Target, a nucleotidyltransferase family protein from a Planctomycetaceae bacterium: MSTGRHKRNGGVVDLLKEALGIAKALEDAGIHYAFCGAIALAIHGYPRATKDIDILIAQDDLQSVRKILASLAYDLEAGIIPFDLGTTKERRIFRTSEAEGRSLITIDLMLVSEVFDRIWQDRELYEINAIQLQVVSRQGLIEMKKIAGRKQDWADIEALESTESNE

Starting binder, an 84-residue minibinder: DDEDRAIARAAIRYVVEDQSDDDLRRALRNKEAARAFGENAFEFFRRTLGPEADFKRFKRALRALLDEPLSDEIRELIEYLLDQ

This is the structural model for those sequences.
Amino acid sequence: MSTGRHKRNGGVVDLLKEALGIAKALEDAGIHYAFCGAIALAIHGYPRATKDIDILIAQDDLQSVRKILASLAYDLEAGIIPFDLGTTKERRIFRTSEAEGRSLITIDLMLVSEVFDRIWQDRELYEINAIQLQVVSRQGLIEMKKIAGRKQDWADIEALESTESNE
Amino acid sequence: DDEDRAIARAAIRYVVEDQSDDDLRRALRNKEAARAFGENAFEFFRRTLGPEADFKRFKRALRALLDEPLSDEIRELIEYLLDQ
């Protein structure tokens, strides 16, 4: 019995299914993107629990992607959130979530800027369950985590750098 | 009330998630960013409680949050919002 949309009840959420649904919608609309963060980490061999989906998009596509995500029930918008504002690592995300009761699935749209130019250009195509998925490269993911620099990011970098055949 | 305060707390946490104290300090010096944080937190509050939750009710909930232990940066954000 197919119940592809799950209830928000505090249990484990299958984010890969959500990510594949988003990827299909973006591909169908001809929108360029790249998964990063925990989804990219899982694709590069290091899955871990997360409630966030992180996606690089071009700044000019923001309004189109907002509409697409809203049609998929991601319509609780936190808007533009700056990180490292005023520094050479300055970057912006647009945050939106599925607004269902007790738990959220959050999408952070990382807006491509000079900081992300190389990472954006080097994105790679994968296919999972007959769905095309654009993903930052292993090196691109390492660079994004170095920019963010949180404790978990350094652990992820160590894991990514310790394997050469996981591509 | 206690529910309003809890939802205001969730709203603030949602819009500042993953921000370091330095991130918040930098953003608070940018009036456009600070206003955006406030507008988005209020939208979270209103969407959660329903259309009758107005900005005045949100500000009352924010005042109640000031009684809680908060980082200096979160306190400054709330105080900024209360001045709007």

The target site includes a largely nonpolar stretch from L76 to L85, strand residues R95, S97 and L104, and the charged D52, D75, D84, D108 and R150. All structures and changes in binding here are predicted, not measured. Each design makes substitutions in the template, the best binder so far.

## Tyrosine at 17

Q: What does E17Y do to predicted affinity?

A: It reduces it. Binder loop residue E17 sits near the like-charged target D52, and its backbone hydrogen-bonds to target R95. Tyrosine removes the charge, but the model cannot place this variant reliably, so the cause is unclear. The template stays.

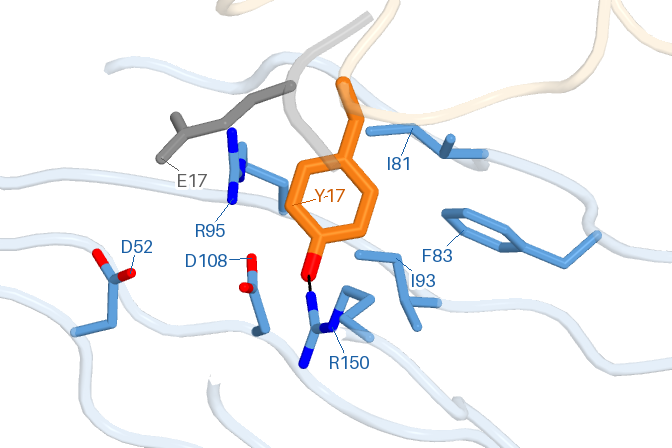
E17Y, with the old side chain gray, the new one orange, and target residues including D52 and R95 blue. Only one of the repeated predictions is pictured each time, with dashes for its possible hydrogen bonds; the text follows the consensus of the predictions, so the two can differ.

## Asparagine at 23

Q: Is D23N predicted to bind more strongly?

A: No, it appears weaker and is dropped. In binder helix 2, D23 rests against target F83 and hydrogen-bonds to the backbone of target D84, despite their matching charges. Asparagine yields no trustworthy structure; perhaps the carboxylate is the better hydrogen-bond acceptor here.

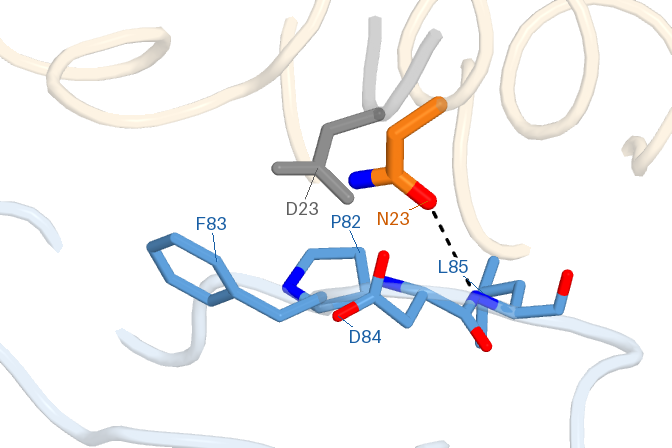
D23N beside target F83 and D84.

## Positions 18 and 40

Q: Is D18A+N40Q predicted to be better, worse or the same as the template?

A: Far worse, so neither is kept. Binder loop residue D18 forms salt bridges with target R95 and R150, while N40 in helix 3 hydrogen-bonds to the backbone of target A78. The variant's placement is uncertain, and neither substitution can be blamed individually.

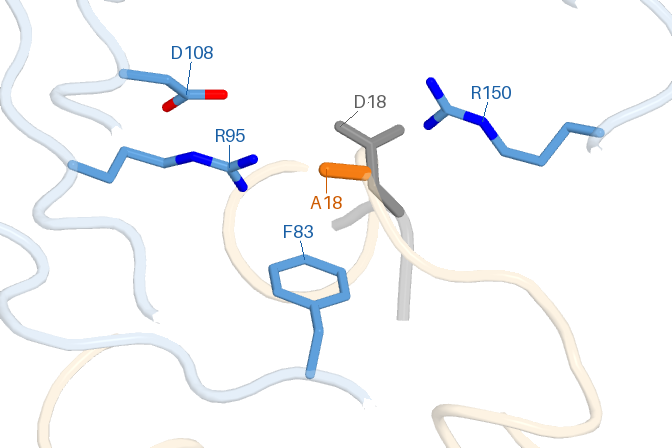
D18A near target F83, R95, D108 and R150.

## Isoleucine at 48

Q: How does T48I change computed affinity?

A: It raises it, and I48 enters the template. Neither threonine nor isoleucine at this helix 3 position touches the target consistently, so contacts do not explain the gain. Isoleucine might stabilize the binder itself.

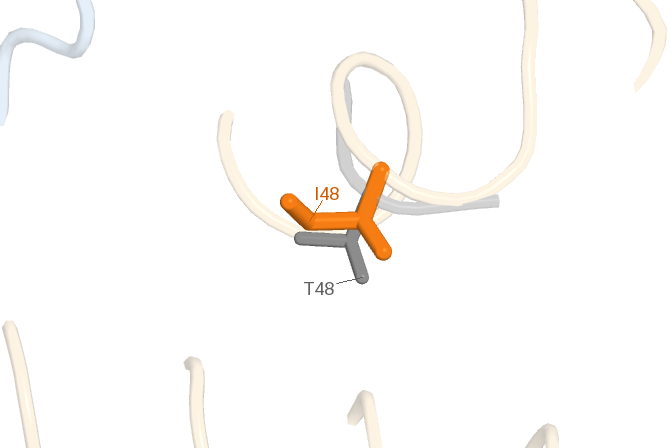
T48I, with no target residue close enough to draw.

## Lysine at 17

Q: Is E17K expected to bind more tightly?

A: Yes, and it is carried forward. Lysine replaces repulsion from target D52 with a salt bridge. It keeps the backbone hydrogen bond to target R95 and lies against that residue despite their shared positive charge. Given the tyrosine result, the benefit probably comes from complementing D52, beyond simply removing the acid.

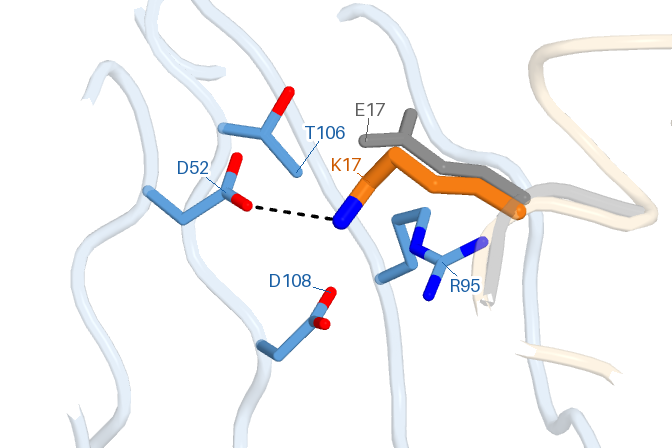
E17K beside target D52 and R95.

## Positions 36 and 40

Q: How does A36S+N40Y compare with the template in predicted binding?

A: It is better, and both are kept. In helix 3, S36 grazes target I80, where alanine had no lasting contact. Y40 gives up asparagine's hydrogen bond but spreads across target E77, A78 and G79, while binder R47 loses its hydrogen bond to the target D75 backbone. The broader packing may help, but this design cannot separate the substitutions.

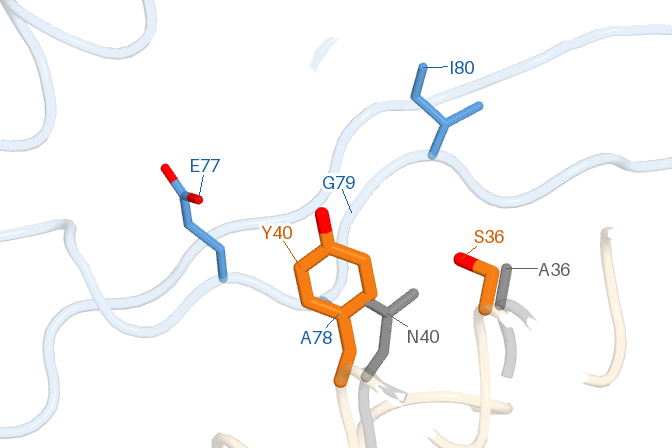
N40Y+A36S along target E77, A78, G79 and I80.

## Glycine at 18

Q: What does D18G do to modelled affinity?

A: It leaves it about the same, and D18 stays. Glycine loses the salt bridge to target R95 and most contact with F83, but escapes repulsion from target D52 and D108. These effects may cancel. That hints at N40Q as the trouble in D18A+N40Q, though both the replacement and the template differ.

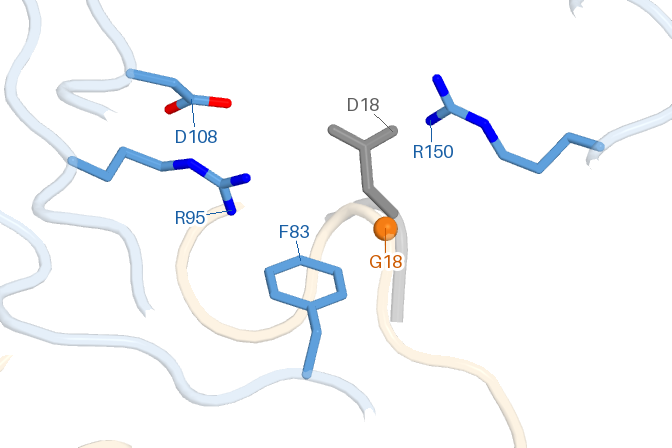
D18G near target F83, R95 and D108.

## Arginine at 14

Q: Is Y14R predicted to strengthen binding?

A: No, it appears much weaker and is discarded. In helix 1, Y14 nestles among target A78, R95, S97 and L104, hydrogen-bonding to S97 and the L76 backbone. Arginine retains only L104 packing and the backbone hydrogen bond to R95. The binder shifts, and its D18 and R26 lose salt bridges. A flexible, charged chain apparently cannot replace the ring and hydroxyl.

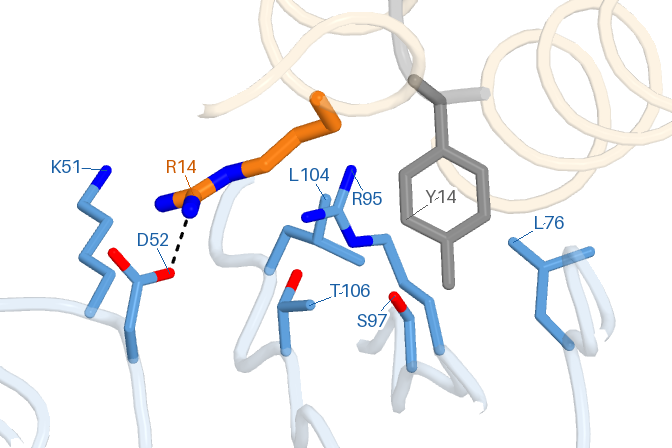
Y14R among target L76, R95, S97 and L104.

## Isoleucine at 30

Q: Does N30I come out better, worse or the same in predicted binding?

A: About the same, so N30 remains. Both side chains at this binder loop position lean on target L85, and a more hydrophobic partner seems to add little.

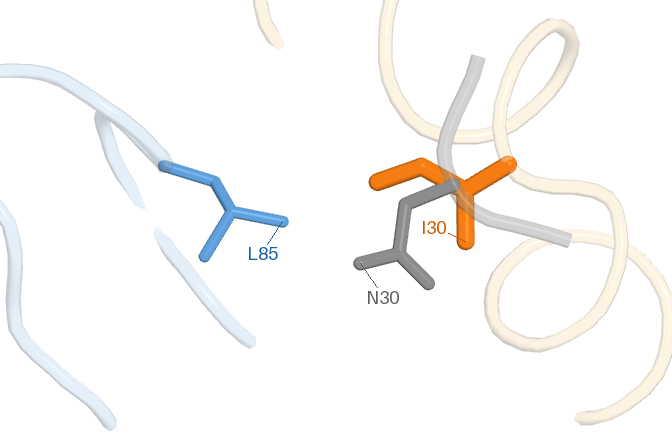
N30I beside target L85.

## Valine at 40

Q: What happens to expected affinity with Y40V?

A: It falls sharply, so Y40 stays. Valine touches target A78 but no longer reaches E77 or G79. Contacts also loosen elsewhere, including binder Y14's hydrogen bond to the target S97 backbone. The large ring likely helps seat the whole binder.

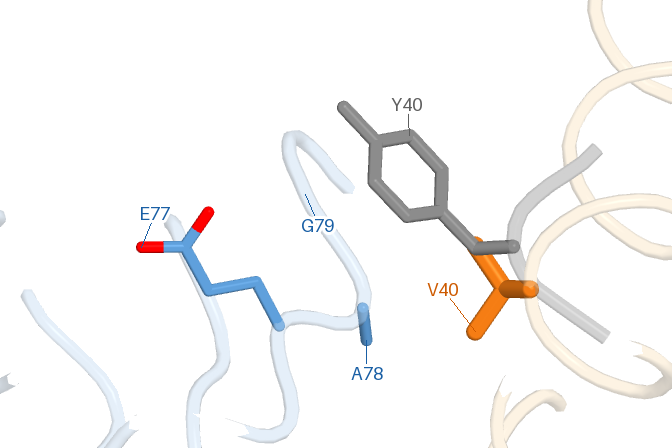
Y40V near target E77, A78 and G79.

## Arginine at 19

Q: Is Q19R modelled to bind more strongly?

A: No, far more weakly, and it is dropped. Like glutamine, arginine in this loop contacts target F83 and hydrogen-bonds to the P82 backbone, but it loses I81. Binder Y14 loses its contacts with target A78 and the S97 backbone. A new salt bridge from binder E3 to target R102 does not compensate, suggesting that the longer, charged chain disturbs the fit.

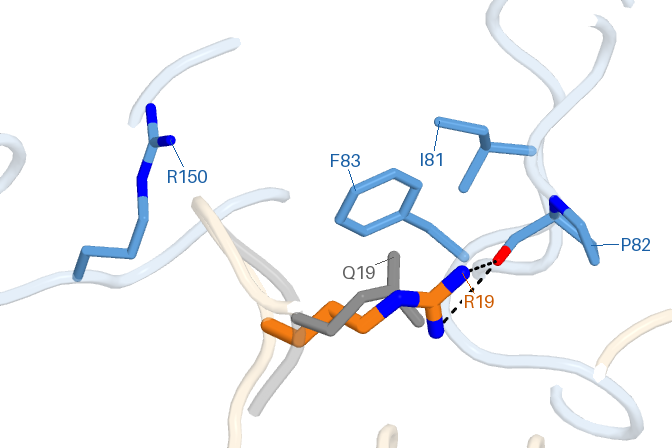
Q19R beside target I81, P82 and F83.

## Leucine at 44

Q: Where does F44L stand against the template in computed binding?

A: Far worse, so F44 is retained. Both residues in helix 3 meet target L76, leaving the drop unexplained by contacts. The ring may fill the space better or support the binder's fold.

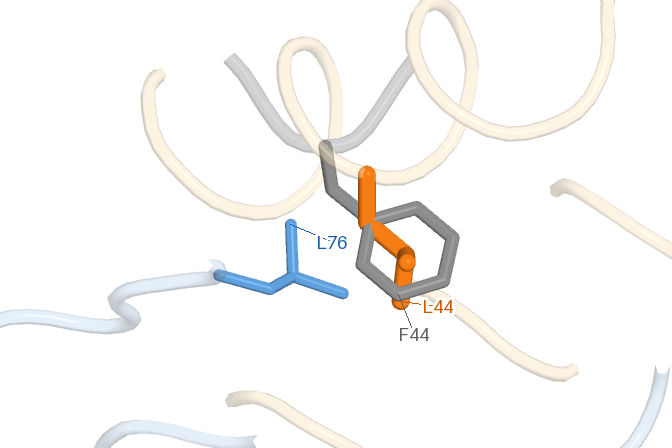
F44L against target L76.

## Phenylalanine at 40

Q: What does Y40F do to predicted affinity?

A: It lowers it, and tyrosine stays. Phenylalanine covers the same target residues, E77, A78 and G79, and costs less than valine. The ring therefore seems useful, with the hydroxyl adding something these contacts do not reveal.

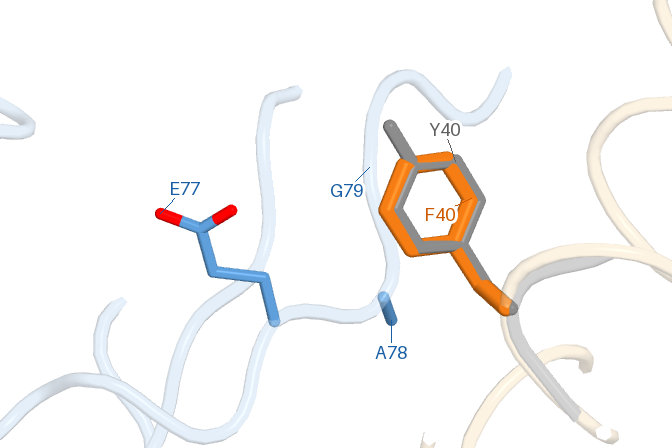
Y40F over target E77, A78 and G79.

## Valine at 27

Q: Is A27V expected to bind more strongly?

A: Yes, and it joins the template. Alanine in helix 2 makes no persistent target contact, whereas valine brushes target P82 and L85. Binder R26 gains contact with T87, F37 with P82, and Y40 hydrogen-bonds to the I80 backbone, although Y40 leaves E77 and Q19 leaves I81. The added bulk may settle the binder against this nonpolar stretch.

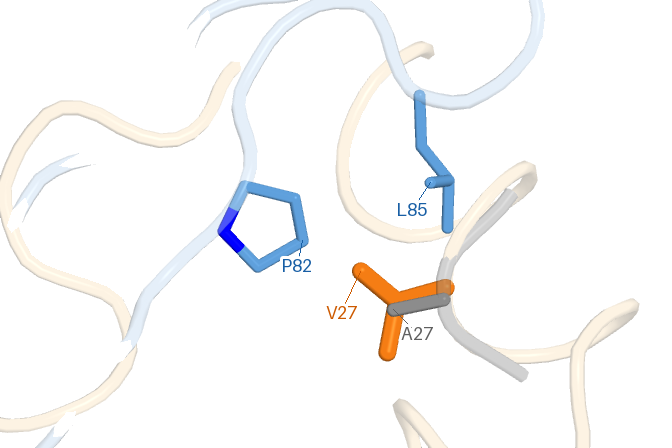
A27V near target P82 and L85.

## Asparagine at 14

Q: Is Y14N predicted to be better, worse or the same?

A: Much worse, and it is not kept. Asparagine preserves the backbone hydrogen bond to target R95 and adds one to T106, but loses tyrosine's packing and its bonds to L76 and S97. Binder R26 also loses its salt bridge to target D84. As with arginine, polarity without the ring seems insufficient.

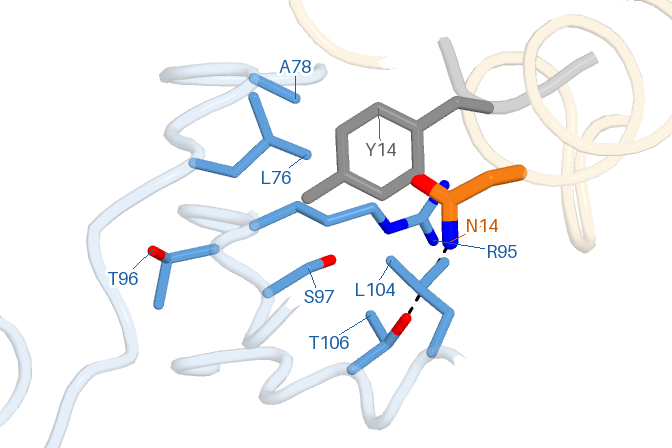
Y14N among target L76, R95, S97 and T106.

## Leucine at 15

Q: How does V15L affect computed affinity?

A: It reduces it, so V15 stays. In helix 1, valine only skims target I81 and R95. Leucine presses on target A78, while binder Y40 loses its I80 hydrogen bond and its packing with I80 and I81. The larger residue may crowd the tyrosine out of place.

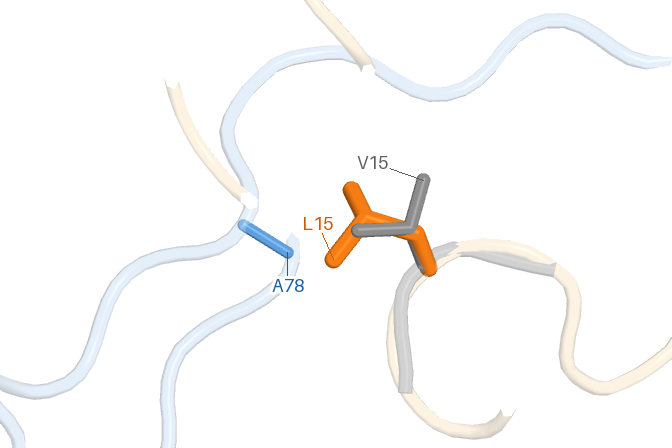
V15L beside target A78.

## The overall best design

The best design carries E17K+A27V+A36S+N40Y+T48I. It is predicted to bind far better than the starting binder, with a confidently modelled interface.

Its sequence: DDEDRAIARAAIRYVVKDQSDDDLRRVLRNKEAARSFGEYAFEFFRRILGPEADFKRFKRALRALLDEPLSDEIRELIEYLLDQ

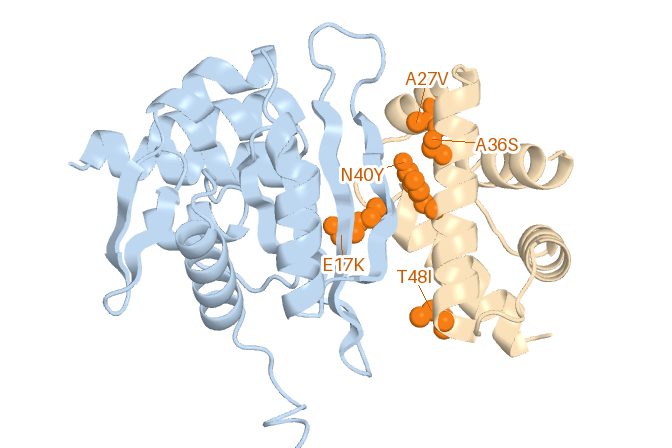
The final complex, with the target pale blue, the binder pale orange and substituted side chains as orange spheres.

## What the target wants

The predictions favor three aromatic residues on the binder: Y14 packed near target R95 and L104 and bonded to L76 and S97, Y40 along target A78 to I81, and F44 against target L76. They also favor lysine at 17 opposite target D52, glutamine at 19 and aspartate at 23 for backbone hydrogen bonds to target P82 and D84, and valine at 27 near P82 and L85. Binder R26 and R47 pair with target D84 and D75, and F37 covers I81 and P82, though these are never varied. I48 helps without steady contact, while positions 18 and 30 tolerate the single substitutions tried.

The predictions argue against replacing those aromatics, even by phenylalanine at 40, and against tyrosine at 17, asparagine at 23, or extra length at 15 and 19. A new contact often fails to pay off when established ones loosen elsewhere.